# A minibinder against Perlucin-like protein: interface review

Target sequence: MFRVCSLLVVLLSLSYLSEASKDSYKLVNVTSKYLLHNGNSLYYIDERSENWYVARKSCESMGFNLISFETIEEFNAINRFMDATGATKGYWTSGTDFIHLGHHAWFPNGISVPSELWGVSQPDNKNGQEHCDSFRYRGTYKMNDEPCTVKYFYVCELNLTP

Starting binder: MTEEEKKRFKKKYKKVKKIAEKLAKKWGAEIDRIYAGSDLSRFAVVFRFPDGSKKLTIVTLLDD

Predicted starting complex, target first:
């Protein structure tokens, strides 16, 4: 009688052509050069340059989130894997201070970005316009706040069952 | 995981594996790996193709 999932299907299918759902599931196909399993997370590295808003929406459309780093150990492990990419652009993370100006936390879980991840004198909110957080500019193991409109690469993360 | 969560996991995983097997056959690929998201709704399935390439398909189980 009902195609009750039609609204949900439309939201989930924005990334790819999807089959109209009459089944109890949906499929999204992703073409990716880099897929990494580390610990309890699966990481998808996207080297299409996007602003923070589009990068976040792209991860979310796949059921992932922009990456968060809750420990220095995780941060270093991911950076070590990514050393092979050779990219000179930064990568977007889920870090932002939109919820509380000056307080950088991972979106959506709200956990503070650890202070040891920041580069020297960062975050500095340059010109009052830097509210989104990136990492790996020029291959460095450092985070920086940036204008959310800058086009960077990005990393999506899916938390896995243990 | 609680015993209830283990039961839910096994049921959902079996469903996704069945879907993945059908897709692998349809595409002429092999299932490389199935990852279960922590919400037990999103599953990441990696397929390996004869040319050595891999593709990621997200299977999202829908609530009725």
């Amino acid at each position: 009688m009902f195609r009750v999932c039609s609204l949900l299907v439309v939201l989930l299918s924005l990334s790819y052509l999807s089959e109209a759902s009459k089944d109890s599931y949906k499929l999204v196909n992703v073409t990716s050069k880099y897929l990494l399993h580390n610990g309890n997370s699966l990481y998808y590295i996207d080297e299409r340059s996007e602003n923070w808003y589009v990068a976040r929406k792209s991860c979310e459309s796949m059921g992932f989130n922009l990456i968060s780093f809750e420990t220095i150990e995780e941060f270093n492990a991911i950076n070590r894997f990514m050393d092979a990419t050779g990219a000179t652009k930064g990568y977007w993370t889920s870090g932002t201070d939109f919820i509380h100006l000056g307080h950088h936390a991972w979106f959506p879980n709200g956990i503070s970005v650890p202070s040891e991840l920041w580069g020297v004198s960062q975050p500095d909110n340059k010109n009052g316009q830097e509210h989104c957080d990136s990492f790996r500019y020029r291959g460095t193991y450092k985070m920086n706040d940036e204008p959310c409109t800058v086009k960077y690469f990005y990393v999506c993360e899916l938390n896995l069952t243990p | 995981m609680t015993e209830e969560e283990k039961k839910r996991f096994k049921k959902k995983y079996k469903k996704v594996k069945k879907i993945a097997e059908k897709l692998a056959k349809k595409w002429g690929a092999e299932i490389d790996r199935i990852y279960a998201g922590s919400d037990l709704s999103r599953f990441a399935v990696v397929f390996r193709f004869p040319d050595g390439s891999k593709k990621l398909t997200i299977v999202t189980l829908l609530d009725d």

The site on Perlucin-like protein offers two stretches of backbone to this 64-residue binder. The binder's third strand and the loop after it pair with target S24 to V30, while its first strand and adjoining loop hydrogen-bond to target N159 and T161. Side chains fill in around these pairings. Binder I19 and L23, on the helix, cover target Y25 and L27, binder Y35 lies against target H37, L42 and L160, and binder I58 meets target F64.

All structures, and all verdicts on whether a swap helps, harms or preserves binding, are computed rather than measured. Each candidate is made from and compared with the reference, the best design up to that point.

## The third strand and its neighbours

The first candidate combines L23→M, G37→L, I58→F and T60→A, and is a far poorer predicted binder than the start. The model cannot place it reliably, so its contacts are unknown. In the reference, binder L23 rests on target L27, I58 on target F64, and T60 pairs with the backbone of target K26. Added bulk at 58 or loop position 37 could crowd the interface, and alanine favors a strand less than threonine does.

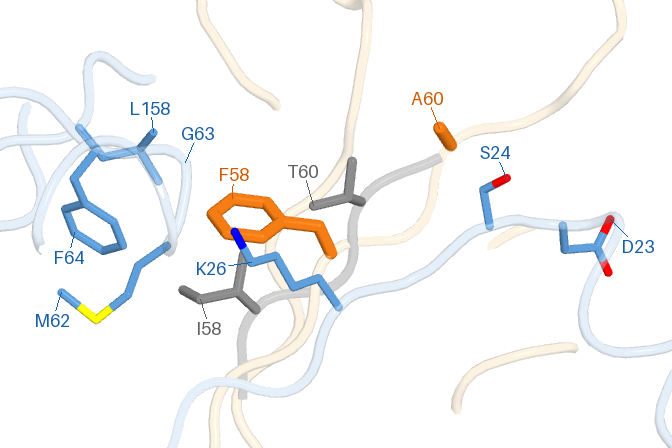
I58→F and T60→A near target K26, M62 and F64, with old side chains in gray, new ones in orange and target residues in blue. The close-ups each come from a single predicted structure, whose polar contacts are dashed; the text follows the consensus of the predictions, so the two can differ.

With R33→H, Y35→H, L56→N and I58→L, the design is much less likely to bind, by the model. No dependable complex emerges. Binder L56 and Y35 ordinarily cover nonpolar surface at target V30, L42 and L160, which the more polar asparagine and histidine probably suit less well.

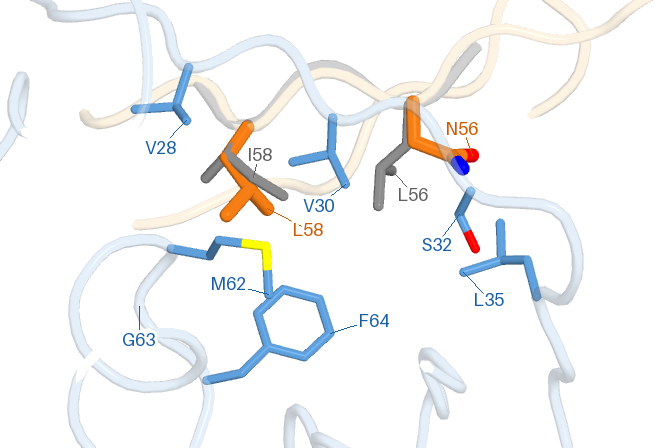
I58→L and L56→N, laid onto the reference pose, near target V28, V30, L35 and F64.

Swapping K15→L, G37→N, V59→Y and L61→M is expected to reduce affinity sharply. The binding position again becomes uncertain. Of the replaced residues, only V59 makes substantial contact, against target Y25 and L27. Tyrosine may be too large there, although its effect cannot be separated from the others.

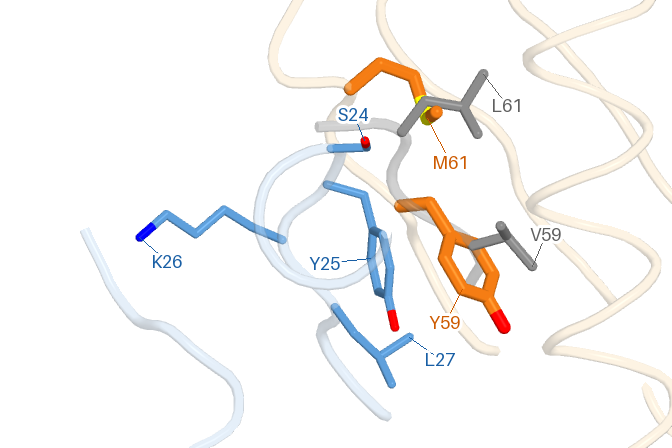
V59→Y and L61→M beside target S24, Y25, K26 and L27.

A36→S, R42→E and L56→Y together give a much poorer predicted binder. There is no trustworthy structure to inspect. In the reference, binder A36 bonds to the backbone of target T161, R42 leans on target G63, and L56 lies against target V30. A bulky ring at 56 might disturb strand pairing, and the charge reversal at 42 is another possible cause.

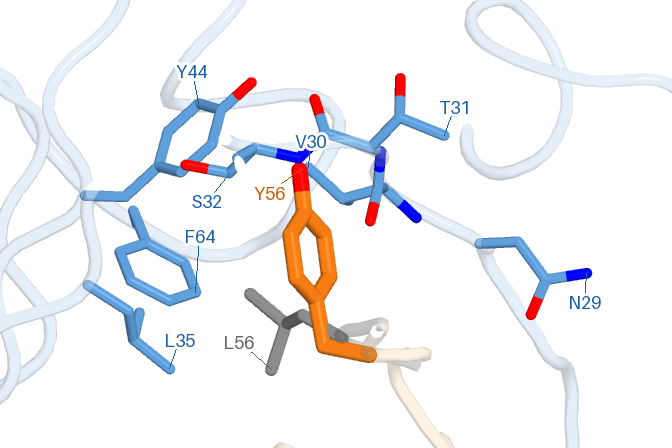
L56→Y, laid onto the reference pose, among target V30, S32, L35 and F64.

The next candidate carries K26→R, L40→F, K55→E and L61→T, a set predicted to destabilize the complex severely. Its placement is unresolved, and the old contacts do little to explain why. Binder L40 sits against target T161, but K55 and L61 only graze the target, and binder K26 has no lasting contact.

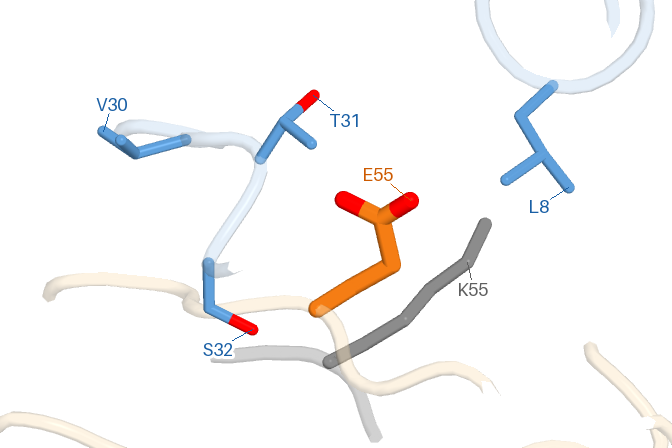
K55→E near target V30, T31 and S32.

I19→F, Y35→V, L40→S and T57→H make binding far less likely, by the model. No convincing arrangement is found, and every swap alters a residue in contact. Binder T57 both touches target L27 and hydrogen-bonds to target N29, a double role histidine may not reproduce. The smaller residues at 35 and 40 could leave surface uncovered, while phenylalanine adds bulk beside target Y25.

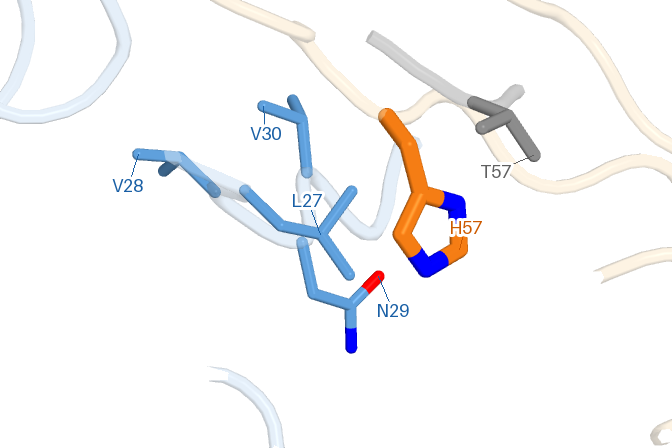
T57→H beside target L27, V28, N29 and V30.

## The patch around target H37, L42 and L160

E5→Q, Y35→L and R42→L leave predicted affinity about unchanged, and the start remains the reference. Leucine at binder position 35 reaches target H37, L42 and L160 just as tyrosine does, suggesting that the ring and hydroxyl are dispensable. Leucine at binder position 42 keeps the contact with target G63, and position 5 stays off the interface. Binder L56 also picks up target L42.

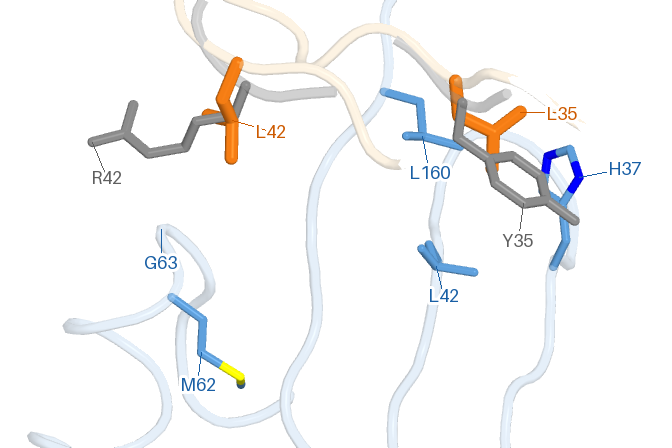
Y35→L and R42→L with target H37, L42, G63 and L160.

Combining Y35→L with G37→A and K54→Q is expected to enhance affinity, and this candidate becomes the reference. Binder L35 preserves the tyrosine's contacts. Where glycine only skims the surface, A37 sets a methyl group against target L158, while Q54 brushes target S32 and L35. Binder R33 gains a hydrogen bond to target H37, and S38 settles against target L160. The added nonpolar contact at 37 is a plausible contributor, though no candidate isolates it.

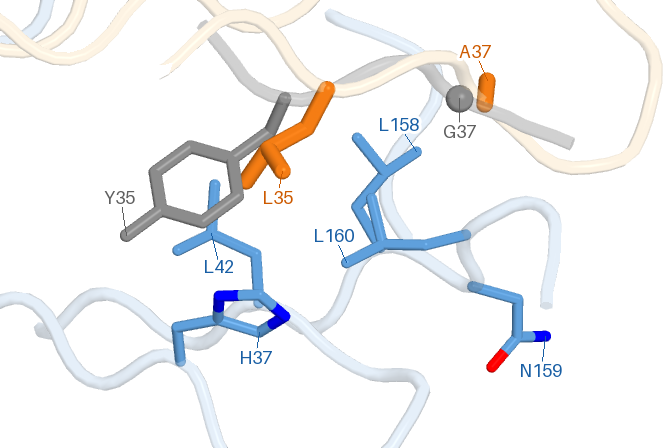
Y35→L and G37→A with target H37, L42, L158 and L160.

Adding F9→L and V46→I yields a better predicted binder, and both swaps carry forward. The contacts offer little explanation. Binder position 9 has no steady partner on the target, and I46, on the second strand, merely extends a light touch from target L35 to target L42 as well. Binder L40 regains contact with target T161 as S38 loses target L160. The benefit may lie in the binder's internal packing.

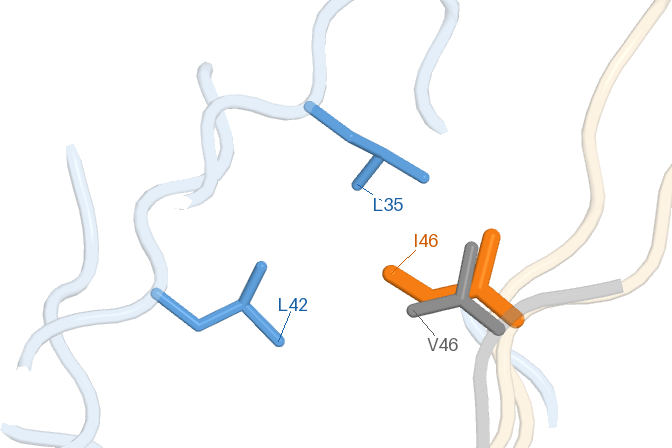
V46→I near target L35 and L42.

The set L35→K, A37→R, L61→F and D63→N is predicted to destabilize the complex greatly. Binder K35 keeps target L160 but loses target H37. R37 still reaches target L158, yet neighbouring S38 loses its backbone bond and packing with target N159. Long, charged side chains seem ill suited to this largely nonpolar patch. Binder L23 also leaves target L27, and new contacts, including binder F61 against target Y25, do not compensate.

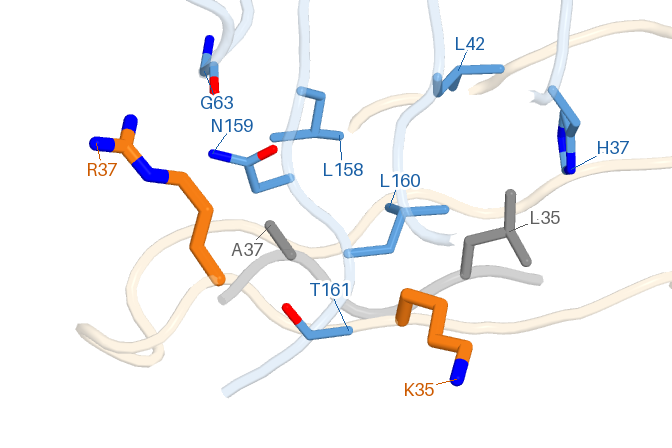
A37→R and L35→K with target H37, L42, L158 and L160.

## The loops and the edge of the sheet

A36→N, K55→N and V59→M are expected to reduce affinity by a wide margin. The contacts do not account for so large a loss. Binder N36 keeps its backbone pairing with target T161 and adds further contact there, and M59 meets target L27 as valine does. On the other hand, position 55 loosens against target N29, and binder L40 comes away from target T161.

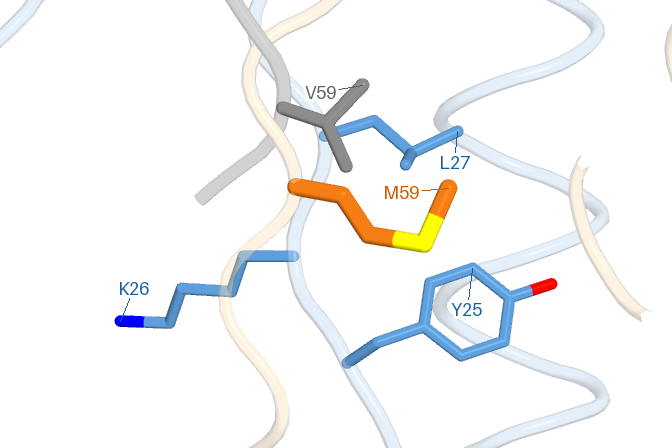
V59→M beside target Y25, K26 and L27.

A candidate with A36→R, S38→G and L62→F is less likely to bind, by the model. Binder F62 retains the leucine's contacts with target S24 to K26, and R36 adds a hydrogen bond to the backbone of target P162. G38, however, gives up target N159 for a bond to target T161, while binder L40 and R42 lose their contacts with target T161 and G63. Glycine may leave this loop too flexible.

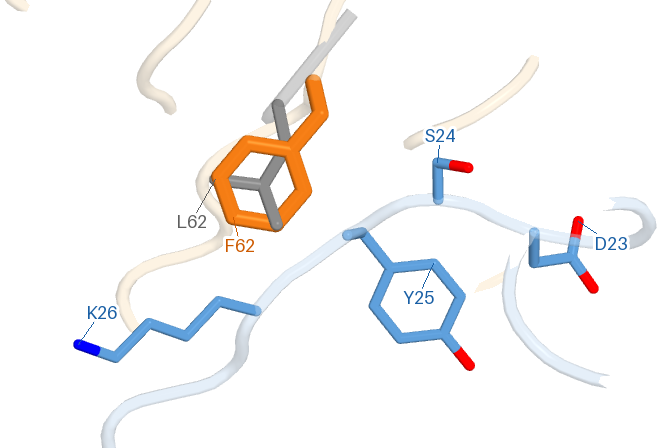
L62→F near target D23, S24, Y25 and K26.

The pair I58→V and V59→E produces a far poorer predicted binder. The model settles on no reliable complex. Valine shortens the side chain that reaches target F64, and glutamate puts a charge where binder V59 meets target L27. Burying a carboxylate against leucine would be costly, but either swap could contribute.

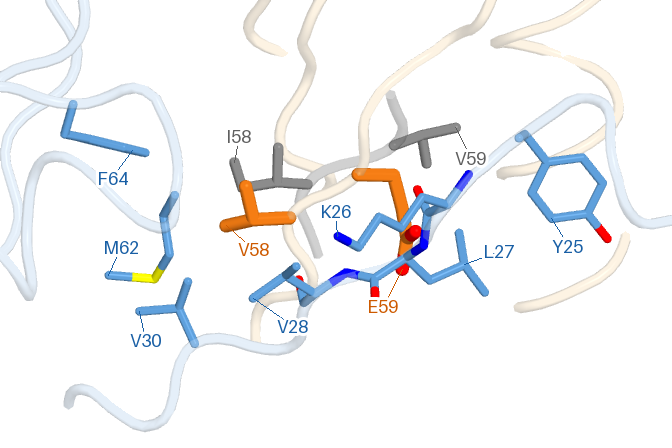
I58→V and V59→E, laid onto the reference pose, with target Y25, L27, V28 and F64.

K7→R, W27→R, S38→T and D63→N are predicted to stabilize the complex, and all four enter the reference. Binder T38 keeps serine's backbone bond and packing with target N159 and, with its extra methyl group, also reaches target L160. On the helix, R27 hydrogen-bonds to target N29, where tryptophan simply rests against it. N63 turns a faint contact with target S24 into a hydrogen bond. Binder R7 stays clear of the target, and K55 loses contact with target N29. Better-matched polar partners and added packing may share the credit.

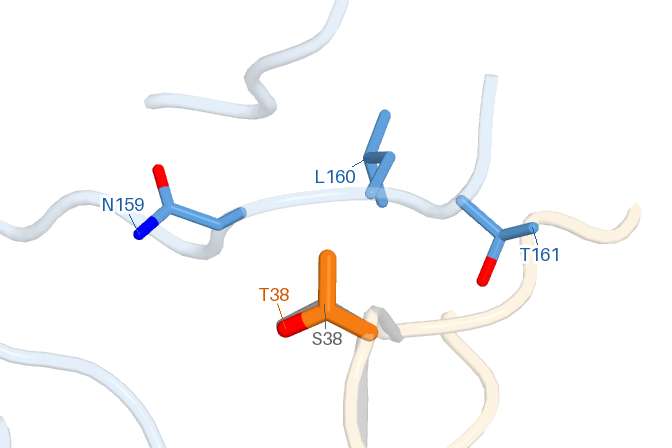
S38→T beside target N159, L160 and T161.

## Around target K26, F64 and L158

With A37→I, I46→V and T60→R, expected affinity falls steeply. Binder R60 keeps its backbone bond to target K26 but brings a positive charge close to that lysine, making repulsion a likely factor. I37 retains alanine's contacts with target L158 and T161, so its bulk gains no new partner. V46 sits more closely against target L35, though it undoes part of an earlier favorable pair.

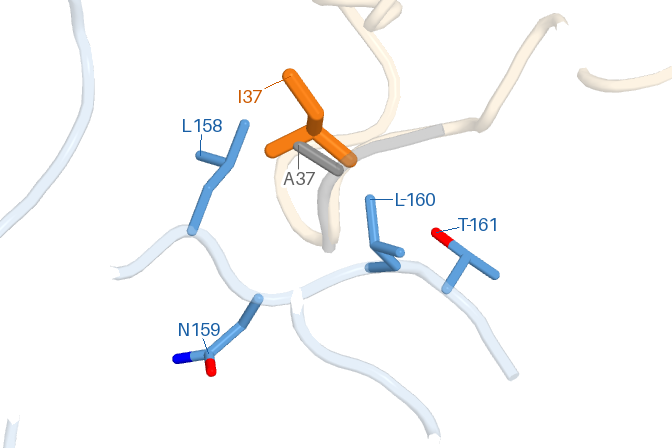
A37→I with target L158, N159, L160 and T161.

T57→L and I58→M give a poorer predicted binder. Leucine still covers target L27 but has no hydroxyl to bond with target N29. Binder M58 trades target F64 for L158, and its backbone bond moves from target V28 to K26, suggesting that the strand slips. Binder L23, R27 and R42 also lose contacts, despite gains at I46 and L62.

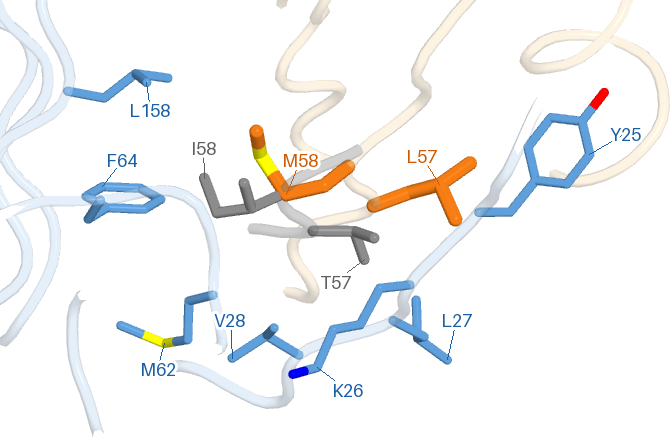
I58→M and T57→L among target K26, L27, V28, F64 and L158.

Swapping L35→Y, I58→V and D64→A is expected to reduce affinity. Binder V58 holds the backbone bond to target V28 but falls short of target F64. Y35 adds contact with target L42, while binder R33 loses its hydrogen bond to target H37, and position 64 remains unengaged. Since tyrosine and leucine at 35 appear comparable earlier, the shortened side chain at 58 is a reasonable suspect.

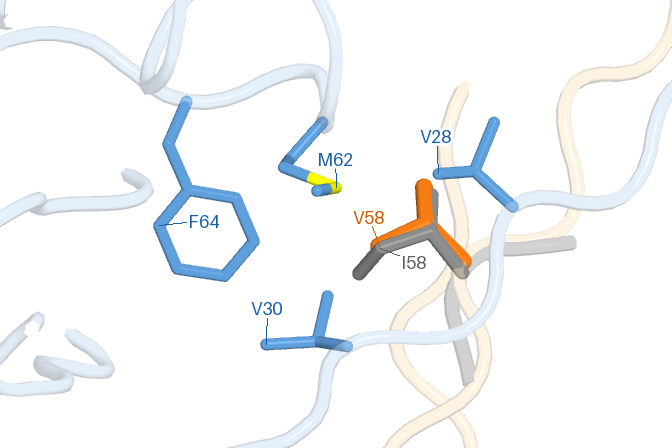
I58→V near target V28, V30, M62 and F64.

## The whole interface

The best design overall carries F9→L, W27→R, K7→R, Y35→L, G37→A, S38→T, V46→I, K54→Q and D63→N. It is a far better predicted binder than the start, and its interface is modelled with confidence.

Final binder: MTEEEKRRLKKKYKKVKKIAEKLAKKRGAEIDRILAATDLSRFAVIFRFPDGSQKLTIVTLLND

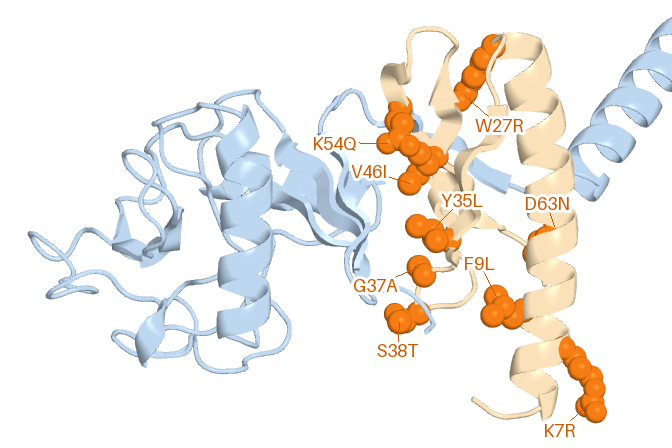
The final complex, with the target in pale blue, the binder in pale orange and side chains that differ from the start as orange spheres.

The predictions favor a binder that preserves both backbone pairings: positions 56, 58, 60 and 62 along target V30 to S24, and positions 36 and 38 at target T161 and N159. On the third strand they favor aliphatic residues of the original size, with L56 against target V30, I58 reaching target F64, and V59 over target Y25 and L27, backed by I19 and L23 from the helix. Across the site they favor leucine at 35, alanine at 36 and 37, and threonine at 38. Binder R27, T57, R33 and N63 supply hydrogen bonds to the polar target residues N29, H37 and S24.

Because the swaps come in groups, preferences at single positions remain inferences. On that footing, the predictions argue against anything larger than alanine at binder position 37, glycine at 38, charge at 35 or 59, and a positive residue at 60 beside target K26. They also favor leaving binder positions 56 to 60 intact, since every candidate that alters this stretch, even conservatively, is a poorer predicted binder.